# Side-chain swaps in an antibody Fv directed at a Dysgonomonas phage envelope protein

The starting design is an antibody Fv modelled against a phage envelope protein from Dysgonomonas. All structures and changes in binding described here come from computation, not measurement.

Target (possibly one domain of the protein): MFTLREIEDAHSKVKSGVDFPQYIRDLIAMGISRYSIYVNDGHAEYIGNEGHTVFSEAEYEKLHVISDADINKFREYLKAHQQGRTNYFTFCENSAETGIYKWEIDTANKTCIYYDSFGNFVLEEKIPK

Starting design: VH: EVQLVQSGAEVKKPGESLKISCKGSGYTFTDFFIAWVRQMPGKGLEWMGMIYPEDLDTRYSPSFQGQVTISADKSITTAYLQWSSLKASDTAMYYCARAEFLFLFITDYWGQGTLVTVSS VL: DIVMTQTPLSSPVTLGQPASISCRSSQSLRLFLRTYALSWLQQRPGQPPRLLIYKGSNRDSGVPDRFSGSGAGTDFTLKISRVEAEDVGVYYCMQNDQLPLTFGGGTKVEIK

Folding the sequences together gives this model.
Amino acid sequence: MFTLREIEDAHSKVKSGVDFPQYIRDLIAMGISRYSIYVNDGHAEYIGNEGHTVFSEAEYEKLHVISDADINKFREYLKAHQQGRTNYFTFCENSAETGIYKWEIDTANKTCIYYDSFGNFVLEEKIPK
Amino acid sequence: EVQLVQSGAEVKKPGESLKISCKGSGYTFTDFFIAWVRQMPGKGLEWMGMIYPEDLDTRYSPSFQGQVTISADKSITTAYLQWSSLKASDTAMYYCARAEFLFLFITDYWGQGTLVTVSS
Amino acid sequence: DIVMTQTPLSSPVTLGQPASISCRSSQSLRLFLRTYALSWLQQRPGQPPRLLIYKGSNRDSGVPDRFSGSGAGTDFTLKISRVEAEDVGVYYCMQNDQLPLTFGGGTKVEIK
Repeated sequence: MFTLREIEDAHSKVKSGVDFPQYIRDLIAMGISRYSIYVNDGHAEYIGNEGHTVFSEAEYEKLHVISDADINKFREYLKAHQQGRTNYFTFCENSAETGIYKWEIDTANKTCIYYDSFGNFVLEEKIPK
Repeated sequence: EVQLVQSGAEVKKPGESLKISCKGSGYTFTDFFIAWVRQMPGKGLEWMGMIYPEDLDTRYSPSFQGQVTISADKSITTAYLQWSSLKASDTAMYYCARAEFLFLFITDYWGQGTLVTVSS
Repeated sequence: DIVMTQTPLSSPVTLGQPASISCRSSQSLRLFLRTYALSWLQQRPGQPPRLLIYKGSNRDSGVPDRFSGSGAGTDFTLKISRVEAEDVGVYYCMQNDQLPLTFGGGTKVEIK
């Protein structure tokens, strides 16, 4: 069964966006079918076969996630981050400010879905293959 | 292979204008920032600013805001650093670098540098 | 602005001996999954900077394994296990987390 250390080792090799497809393939080879990043403290949840689940530690002090999602503002923040205009923590702050509670990567379908604090769908994007 | 090729050395007088170039190849030019970094003679490295060629959004270090103009022409995969009126204190080596980011500003490829000498 | 403080300013080393370079940031550079927004650059005499280490400890492609990066939070170290003649140059740490991008003052490695 996959471990947090194996995930950390694979992730450490990601230098740029061109490395991300290989990272996803590495996760698939470990048996990871999806993972989520939780915006309130930055921890991740990796889910594999037969319910095997690994959690990472909190990455930052708790952020307040606003209960009403602002999809238009979040789209603006997401675009800015994808263009390298904000660092990762700033994107997490922006996400909390606009009501995003988590995002979930489906490794097989190559999708990223953003959810509000009530579990409602906010936005989906495709991950490049 | 990723390459950043800069224009050649320049010798100028104070008050003259100058535009130096950085041509990227071997990658999708519009997917990355191009950063400009100054190195004064015998000194360390200073980030001047960067540009995202897809939409020409430009960020300047506060120390260089209003002192230079950073621009790009994505049709020829080239970024530029420009002075309207050079000073002797602009004498330095100028590097361009590709700043890769989905979540970090890692400068993974650097140009060979353009030496600018400004003297009377 | 994140201030990067590098020590020593100069590191004369006997050929084949180790060198160690320290870098401190004014705030944590911690990222996701135990990585850090810190790069090490090498500038050989007369050459542009070259990326050696990214995310705190990962060697870039083509970098010899005698170079290693370590550290956490605000304290980082670049080590050269056995200095070779080609390692002469200036080494810079750089935070690549937020703008403005900032560099350490540099450490000159030279053969004594």

Binder residues are marked VH or VL and numbered sequentially along each chain, not by an antibody scheme.

CDR-H3 spans two target loops, with VH Glu100, Ile106 and Asp108 along target Lys15 to Gly17, and VH Phe105 on target Gly84. In CDR-L1, VL Phe32 lies against target His11, Ile37, Ala44 and Glu59. CDR-L2 and the adjacent VL Tyr54 hydrogen-bond to the target backbone from His11 to Val14. Salt bridges join VH Asp57 to target Arg85, and VL Arg30, Arg34 and Asp60 to target Glu59, Glu8 and Lys15, respectively. This design is the first running best.

## Variant 1: VH Leu102Phe and Phe103Gly

In the prediction, VH Leu102Phe with Phe103Gly seems to enhance affinity greatly. VH Leu102 only grazes target Gly17 and Gln82, whereas the new ring packs against target Val14, Ser16, Gly17 and Phe20. Glycine at VH 103 gives up just a marginal contact with target His81, and VH Glu100 gains a hydrogen bond to target Ser16.

The ring probably fills a partly hydrophobic site that leucine covers poorly, and glycine may help the loop settle, although their contributions cannot be separated. Both swaps are carried forward.

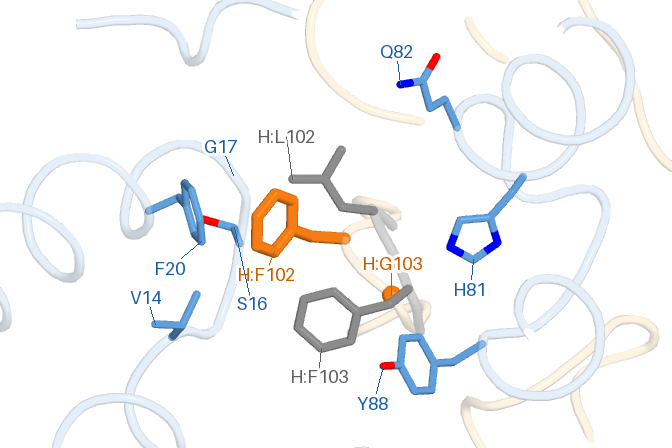
VH Leu102Phe and Phe103Gly near target Val14, Ser16, Gly17, Phe20 and His81, with old side chains in gray, new ones in orange and target residues in blue. Only one of the repeated predictions is pictured each time, with dashes for its possible hydrogen bonds; a bond that most other predictions lack is treated as absent in the text.

## Variant 2: VH Phe105Val and VL Asp97Glu

Incorporating VH Phe105Val and VL Asp97Glu is predicted to reduce affinity sharply. Valine does not maintain the contact that VH Phe105 makes with target Gly84. VL Asp97 both packs against and hydrogen-bonds to target Asn87, while glutamate has only a bond through its backbone.

Although CDR-H2 gains contacts with target Gln83 and Arg85, VH Arg59 loses its bond to the target Gln83 backbone and VH Phe101 leaves target His81. Valine may be too short to support this region. Neither swap is kept.

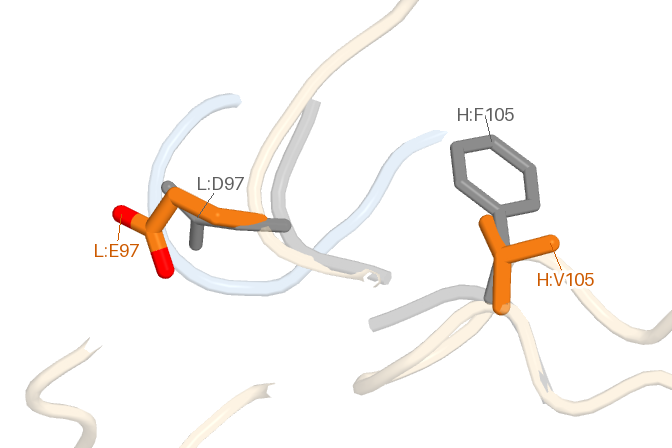
VL Asp97Glu and VH Phe105Val, with the old binder overlaid on the new pose and no target residue near enough to draw.

## Variant 3: VL Asn58Thr, Asp97Asn and Gln98Glu

The predicted effect on affinity of VL Asn58Thr, Asp97Asn and Gln98Glu is beneficial. VL Thr58 retains the hydrogen bond to the backbone of target Ser12 but drops asparagine's other contacts there. In CDR-L3, the hydrogen bond to target Asn87 passes from VL 97 to VL 98, where glutamine had made only slight contact, and VL Asn97 continues to pack.

Moving the acidic group along the loop may present it better to target Asn87, but no single swap can be credited. All three are carried forward.

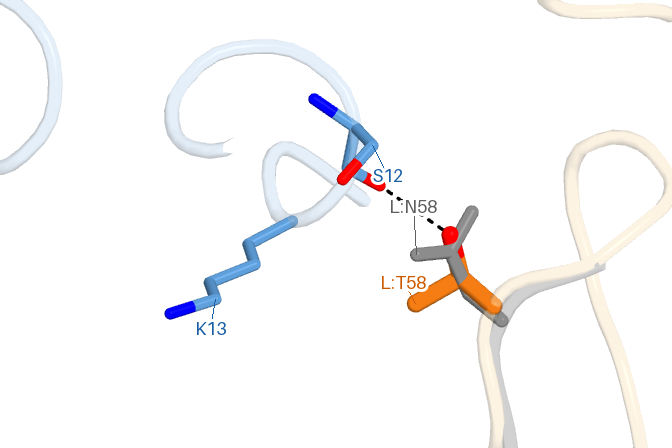
VL Asn58Thr beside target Ser12 and Lys13.

## Variant 4: VH Phe102Leu and VL Asn97Asp

Against the running best, VH Phe102Leu with VL Asn97Asp is computed to bind more weakly. Leucine still meets target Gly17 but loses target Val14, Ser16 and Phe20. VL Asp97 regains its hydrogen bond to target Asn87.

The lost aromatic packing is a likely cause, consistent with variant 1, though adjacent negative charges at VL 97 and 98 could also contribute. Both reversions are discarded.

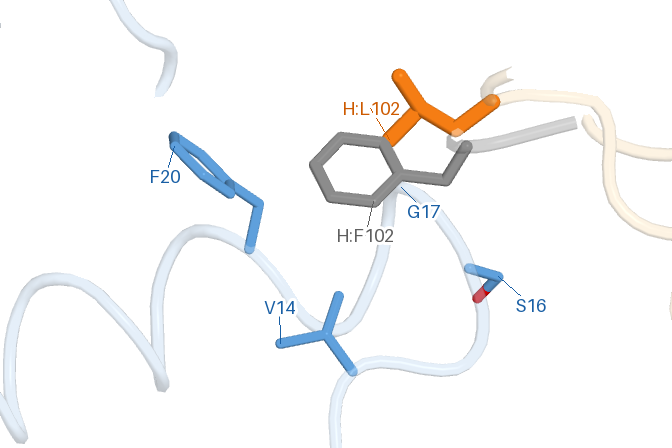
VH Phe102Leu with target Val14, Ser16, Gly17 and Phe20.

## Variant 5: VL Leu31Lys, Phe32Asn and Asn97Ser

Relative to the running best, VL Leu31Lys, Phe32Asn and Asn97Ser are expected to make the Fv a much poorer binder. Beforehand, VL Leu31 skims target Glu59 and Tyr88, VL Phe32 covers target His11, Ile37, Ala44 and Glu59, and VL Asn97 rests on target Asn87.

The variant cannot be placed reliably on the target, so its contacts are unknown. A small polar amide is plausibly a poor substitute for a ring against target Ile37 and Ala44. The running best stands.

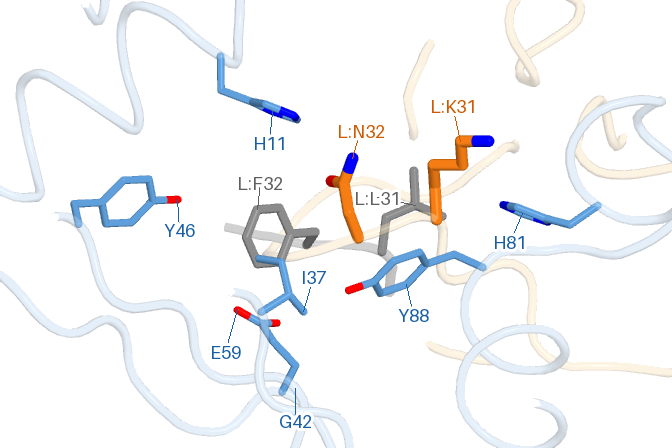
VL Phe32Asn and Leu31Lys with target His11, Ile37, Tyr46, Glu59 and Tyr88.

## Variant 6: VH Phe105Trp

Assessed for binding to the target, the VH Phe105Trp variant is predicted to bind more strongly than the running best. Both rings lie on target Gly84, so the contacts alone do not explain the gain. Glycine leaves its backbone accessible to a flat side chain, and the broader indole may cover it more fully. This swap is carried forward.

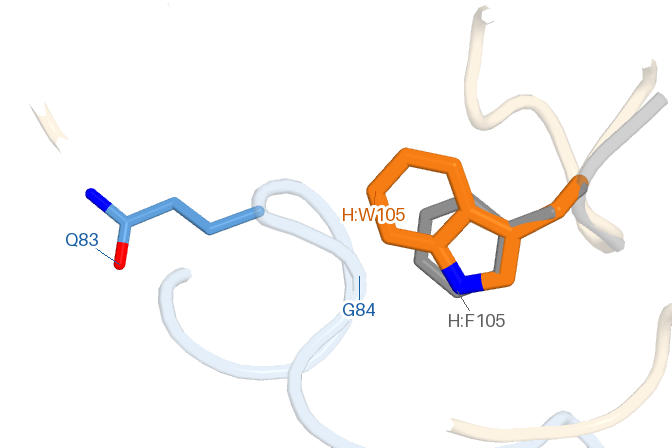
VH Phe105Trp next to target Gln83 and Gly84.

## Variant 7: VL Tyr54Met

VL Tyr54Met seems to leave the modelled affinity intact. At this framework position, methionine preserves packing against target Lys15 but lacks tyrosine's hydrogen bond to the target Lys13 backbone. VL Thr58 and Ser61 pick up contacts with target Lys15, while VH Ile106 shifts from there to target Ser16 and VH Glu100 stops packing on that serine. The hydrogen bond appears dispensable or compensated. The swap is not adopted.

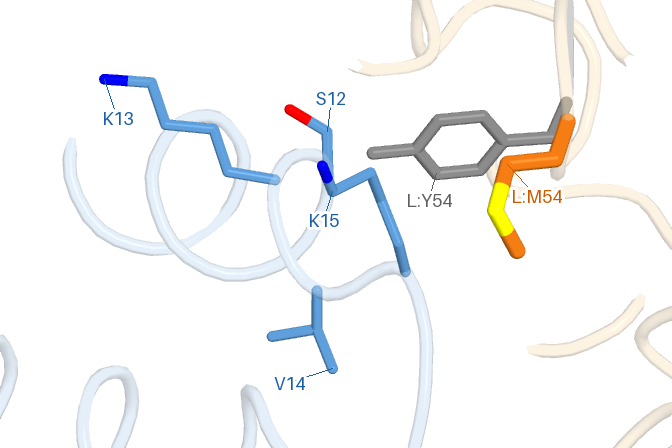
VL Tyr54Met alongside target Ser12 to Lys15.

## Variant 8: VL Phe32Leu and Tyr54Phe

Incorporating VL Phe32Leu and Tyr54Phe is not expected to alter affinity appreciably. VL Leu32 stays on target His11 and Glu59, and exchanges target Ile37 and Ala44 for Tyr88. VL Phe54 loses the bond to the target Lys13 backbone but packs against both that residue and target Lys15. These positions apparently tolerate some other sizeable hydrophobic side chains. The running best is unchanged.

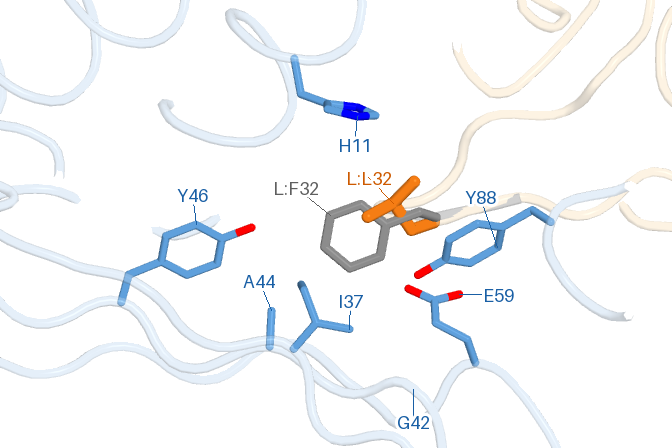
VL Phe32Leu among target His11, Ile37, Ala44, Glu59 and Tyr88.

## Variant 9: VL Thr58Asn and Leu99Glu

Essentially no effect on affinity is expected from VL Thr58Asn with Leu99Glu. Asparagine recovers its packing and side-chain hydrogen bond with target Ser12, and VH Glu100 gains a bond to target Ser16. VL 99 only brushes target Gly84 as either residue.

The added hydrogen bonds bring no evident benefit, perhaps because they replace similar bonds to water. This also hints that the gain in variant 3 arises in CDR-L3. Neither swap is retained.

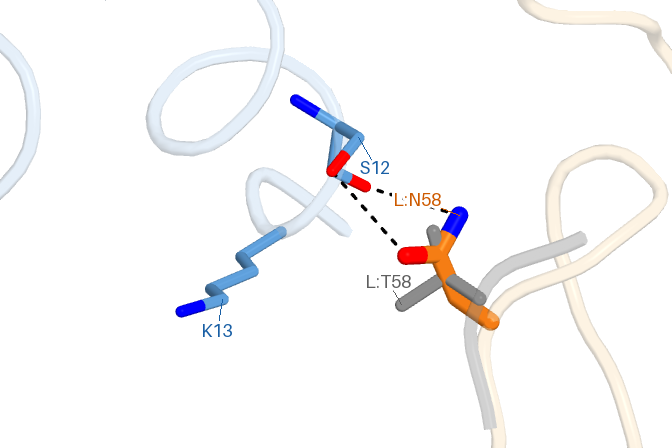
VL Thr58Asn beside target Ser12 and Lys13.

## Variant 10: VH Phe101Val, VH Phe102Leu and VL Tyr54Leu

Compared with the running best, predicted binding with VH Phe101Val, VH Phe102Leu and VL Tyr54Leu is far weaker. VH 101 moves from target His81 and Gly84 to Gln83. VH 102 loses target Val14 and Phe20 and is left with only glancing contacts. VL Leu54 keeps target Lys15 but not the bond to target Lys13.

VH Trp105 also trades its packing on target Gly84 for a hydrogen bond to that backbone. Removing neighboring rings probably unseats CDR-H3, and new CDR-H2 contacts with target Arg85 do not compensate. The swaps are dropped.

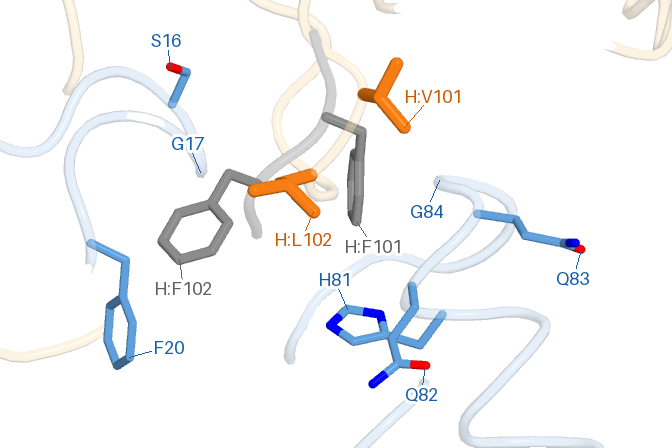
VH Phe102Leu and Phe101Val with target Ser16, Gly17, Phe20 and His81 to Gly84.

## Variant 11: VH Phe101Arg, VL Phe32Leu and VL Asp60Tyr

Relative to the running best, VH Phe101Arg with VL Phe32Leu and Asp60Tyr gives a far poorer binder in the prediction. Arginine hardly engages target Gln82 to Gly84, and the packing on target His81 disappears. The unchanged VH Phe102 slips off target Val14 and Phe20, and VH Glu100 loses its bond to target Gly17. VL Leu32 reaches only target Glu59 and Tyr88, while VL Tyr60 replaces the salt bridge to target Lys15 with packing.

Since VL Leu32 is tolerated in variant 8, the disturbed CDR-H3 and the missing salt bridge are the likelier causes. None of the swaps is kept.

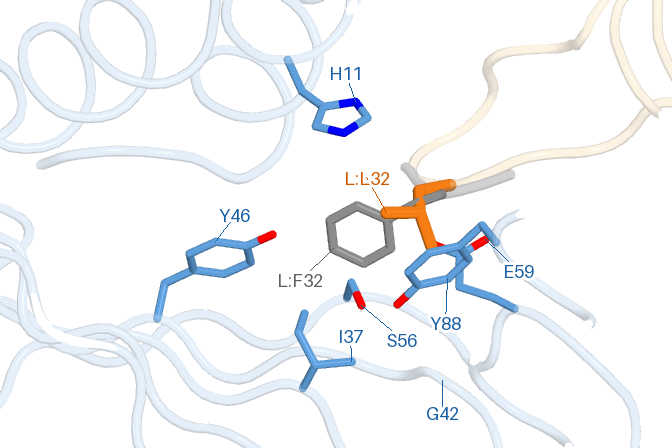
VL Phe32Leu with target His11, Ile37, Tyr46, Glu59 and Tyr88.

## Variant 12: VL Leu33Val and Tyr54Asn

The variant with VL Leu33Val and Tyr54Asn is computed to bind the target much less strongly than the running best. Valine still touches target Glu8 but loses leucine's packing on target His11 and its backbone hydrogen bond to target Glu59. Nearby, VL Arg30 loses its bond to the target Ala58 backbone. VL Asn54 scarcely reaches target Lys15 and makes no bond to target Lys13.

The shorter, β-branched valine may distort CDR-L1, and asparagine may be too small to lie along the lysine. Either could account for the decline, and both are discarded.

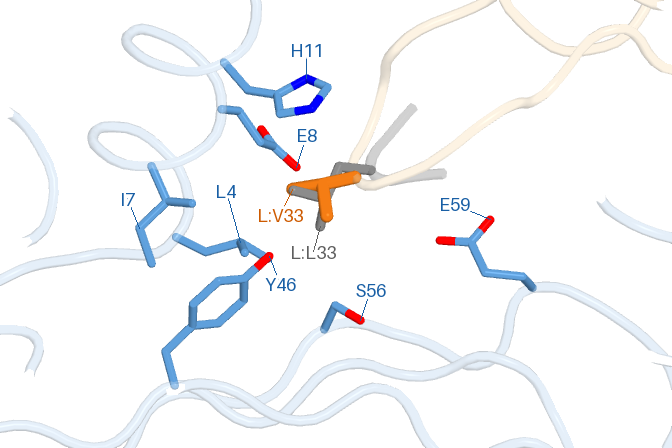
VL Leu33Val near target Leu4, Ile7, Glu8, His11 and Glu59.

## Variant 13: VH Arg59Glu, VL Leu31Arg and VL Tyr54Arg

VH Arg59Glu with VL Leu31Arg and Tyr54Arg seems to diminish the computed affinity severely. VH Glu59 turns a like-charge pairing with target Arg85 into a salt bridge, but forfeits the packing there and the bond to the target Gln83 backbone. VL Arg31 packs against target Tyr88, which leucine only skims. VL Arg54 still lies along target Lys15 and bonds to its backbone in place of that of target Lys13, while VL Asp60 loses its salt bridge.

A positive charge beside target Lys15 may upset that salt bridge, although the other swaps could share the cost. The running best is retained.

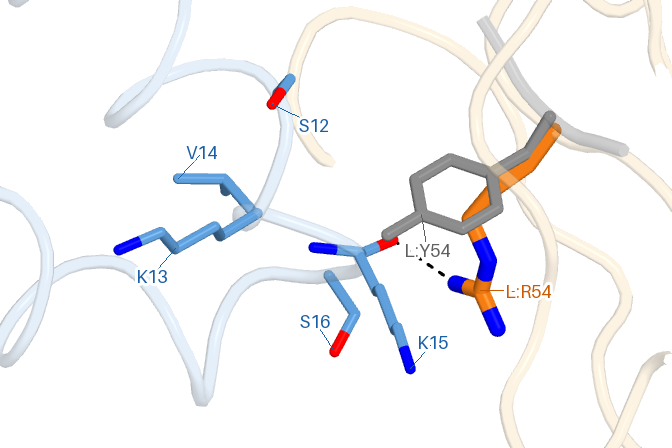
VL Tyr54Arg alongside target Ser12 to Ser16.

## Variant 14: VH Arg59Lys

Incorporating VH Arg59Lys is predicted to leave affinity about the same. Lysine preserves the hydrogen bond to the target Gln83 backbone and the positive charge near target Arg85, but no longer packs against it. Elsewhere, VH Glu100 bonds to target Ser16 and VL Arg34 forms a salt bridge with target Glu8. Either long hydrogen-bond donor appears to serve. The swap is not carried forward.

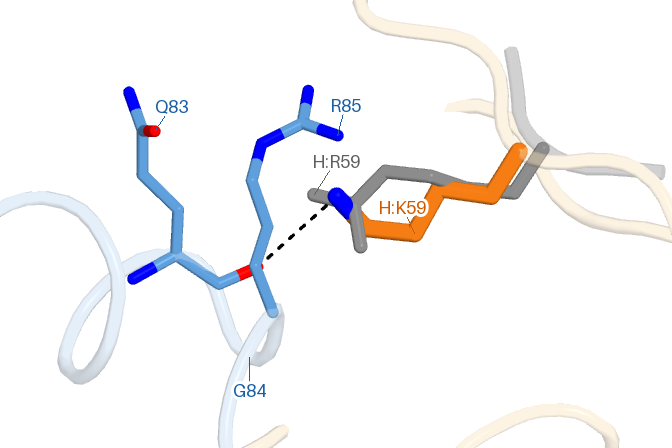
VH Arg59Lys with target Gln83, Gly84 and Arg85.

## Variant 15: VH Glu100Asn

The expected effect of VH Glu100Asn on affinity is negligible. Like glutamate, asparagine rests against target Ser16 and hydrogen-bonds to the target Gly17 backbone, suggesting that this position needs no charge. Contacts added elsewhere, including VH Phe32 on target Val18, bring no clear advantage. VH Glu100 stays.

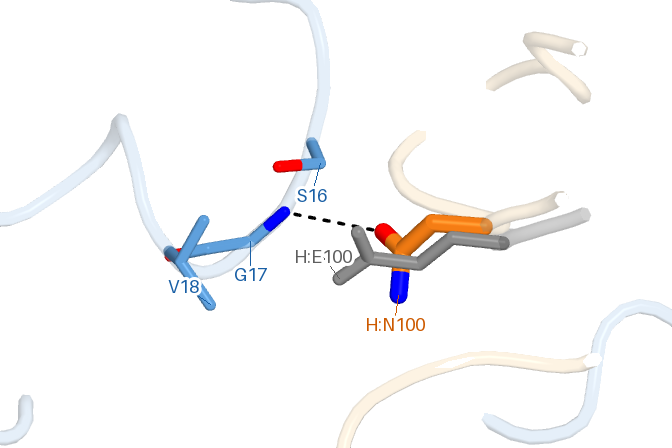
VH Glu100Asn beside target Ser16, Gly17 and Val18.

## The final design

The overall best is variant 6, which carries VH Leu102Phe, Phe103Gly and Phe105Trp together with VL Asn58Thr, Asp97Asn and Gln98Glu. Its interface is modelled with confidence, and its predicted binding is far better than that of the starting design.

Final design: VH: EVQLVQSGAEVKKPGESLKISCKGSGYTFTDFFIAWVRQMPGKGLEWMGMIYPEDLDTRYSPSFQGQVTISADKSITTAYLQWSSLKASDTAMYYCARAEFFGLWITDYWGQGTLVTVSS VL: DIVMTQTPLSSPVTLGQPASISCRSSQSLRLFLRTYALSWLQQRPGQPPRLLIYKGSTRDSGVPDRFSGSGAGTDFTLKISRVEAEDVGVYYCMQNNELPLTFGGGTKVEIK

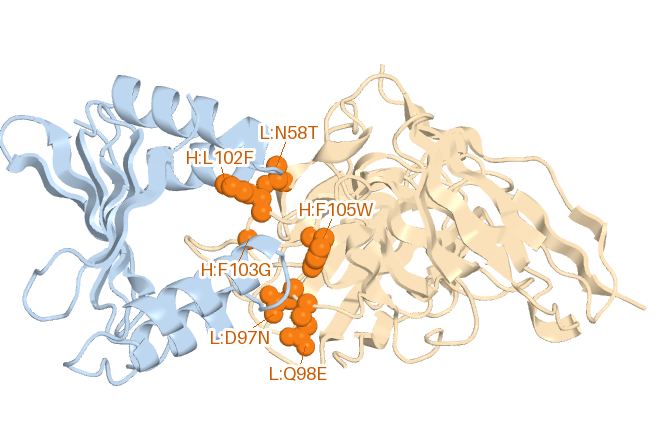
The whole final complex, with the target in pale blue, the binder in pale orange and side chains that differ from the start as orange spheres.

## What this target wants from a binder

The predictions favor an aromatic CDR-H3: phenylalanine at VH 101 against target His81 and Gly84, phenylalanine at VH 102 reaching target Val14 and Phe20 (with glycine next to it), and tryptophan at VH 105 over target Gly84. Only the tryptophan's benefit is isolated by a single swap.

On the light chain, they favor phenylalanine or leucine at VL 32 and leucine at VL 33 around target His11. Target Lys15 is best served by a large uncharged side chain at VL 54 (tyrosine, phenylalanine or methionine) and aspartate at VL 60, and target Asn87 by VL Asn97 with Glu98. Several polar positions allow a choice: arginine or lysine at VH 59, glutamate or asparagine at VH 100, and apparently threonine or asparagine at VL 58.

On the evidence of combined swaps, the predictions disfavor replacing the rings at VH 101, 102 or 105 with aliphatic residues, or the first of them with arginine. They likewise disfavor a small polar residue at VL 32, a shorter one at VL 33, a small polar or positive one at VL 54, and loss of the salt bridge to target Lys15. Extra hydrogen bonds or salt bridges elsewhere are not expected to make up for lost CDR-H3 packing.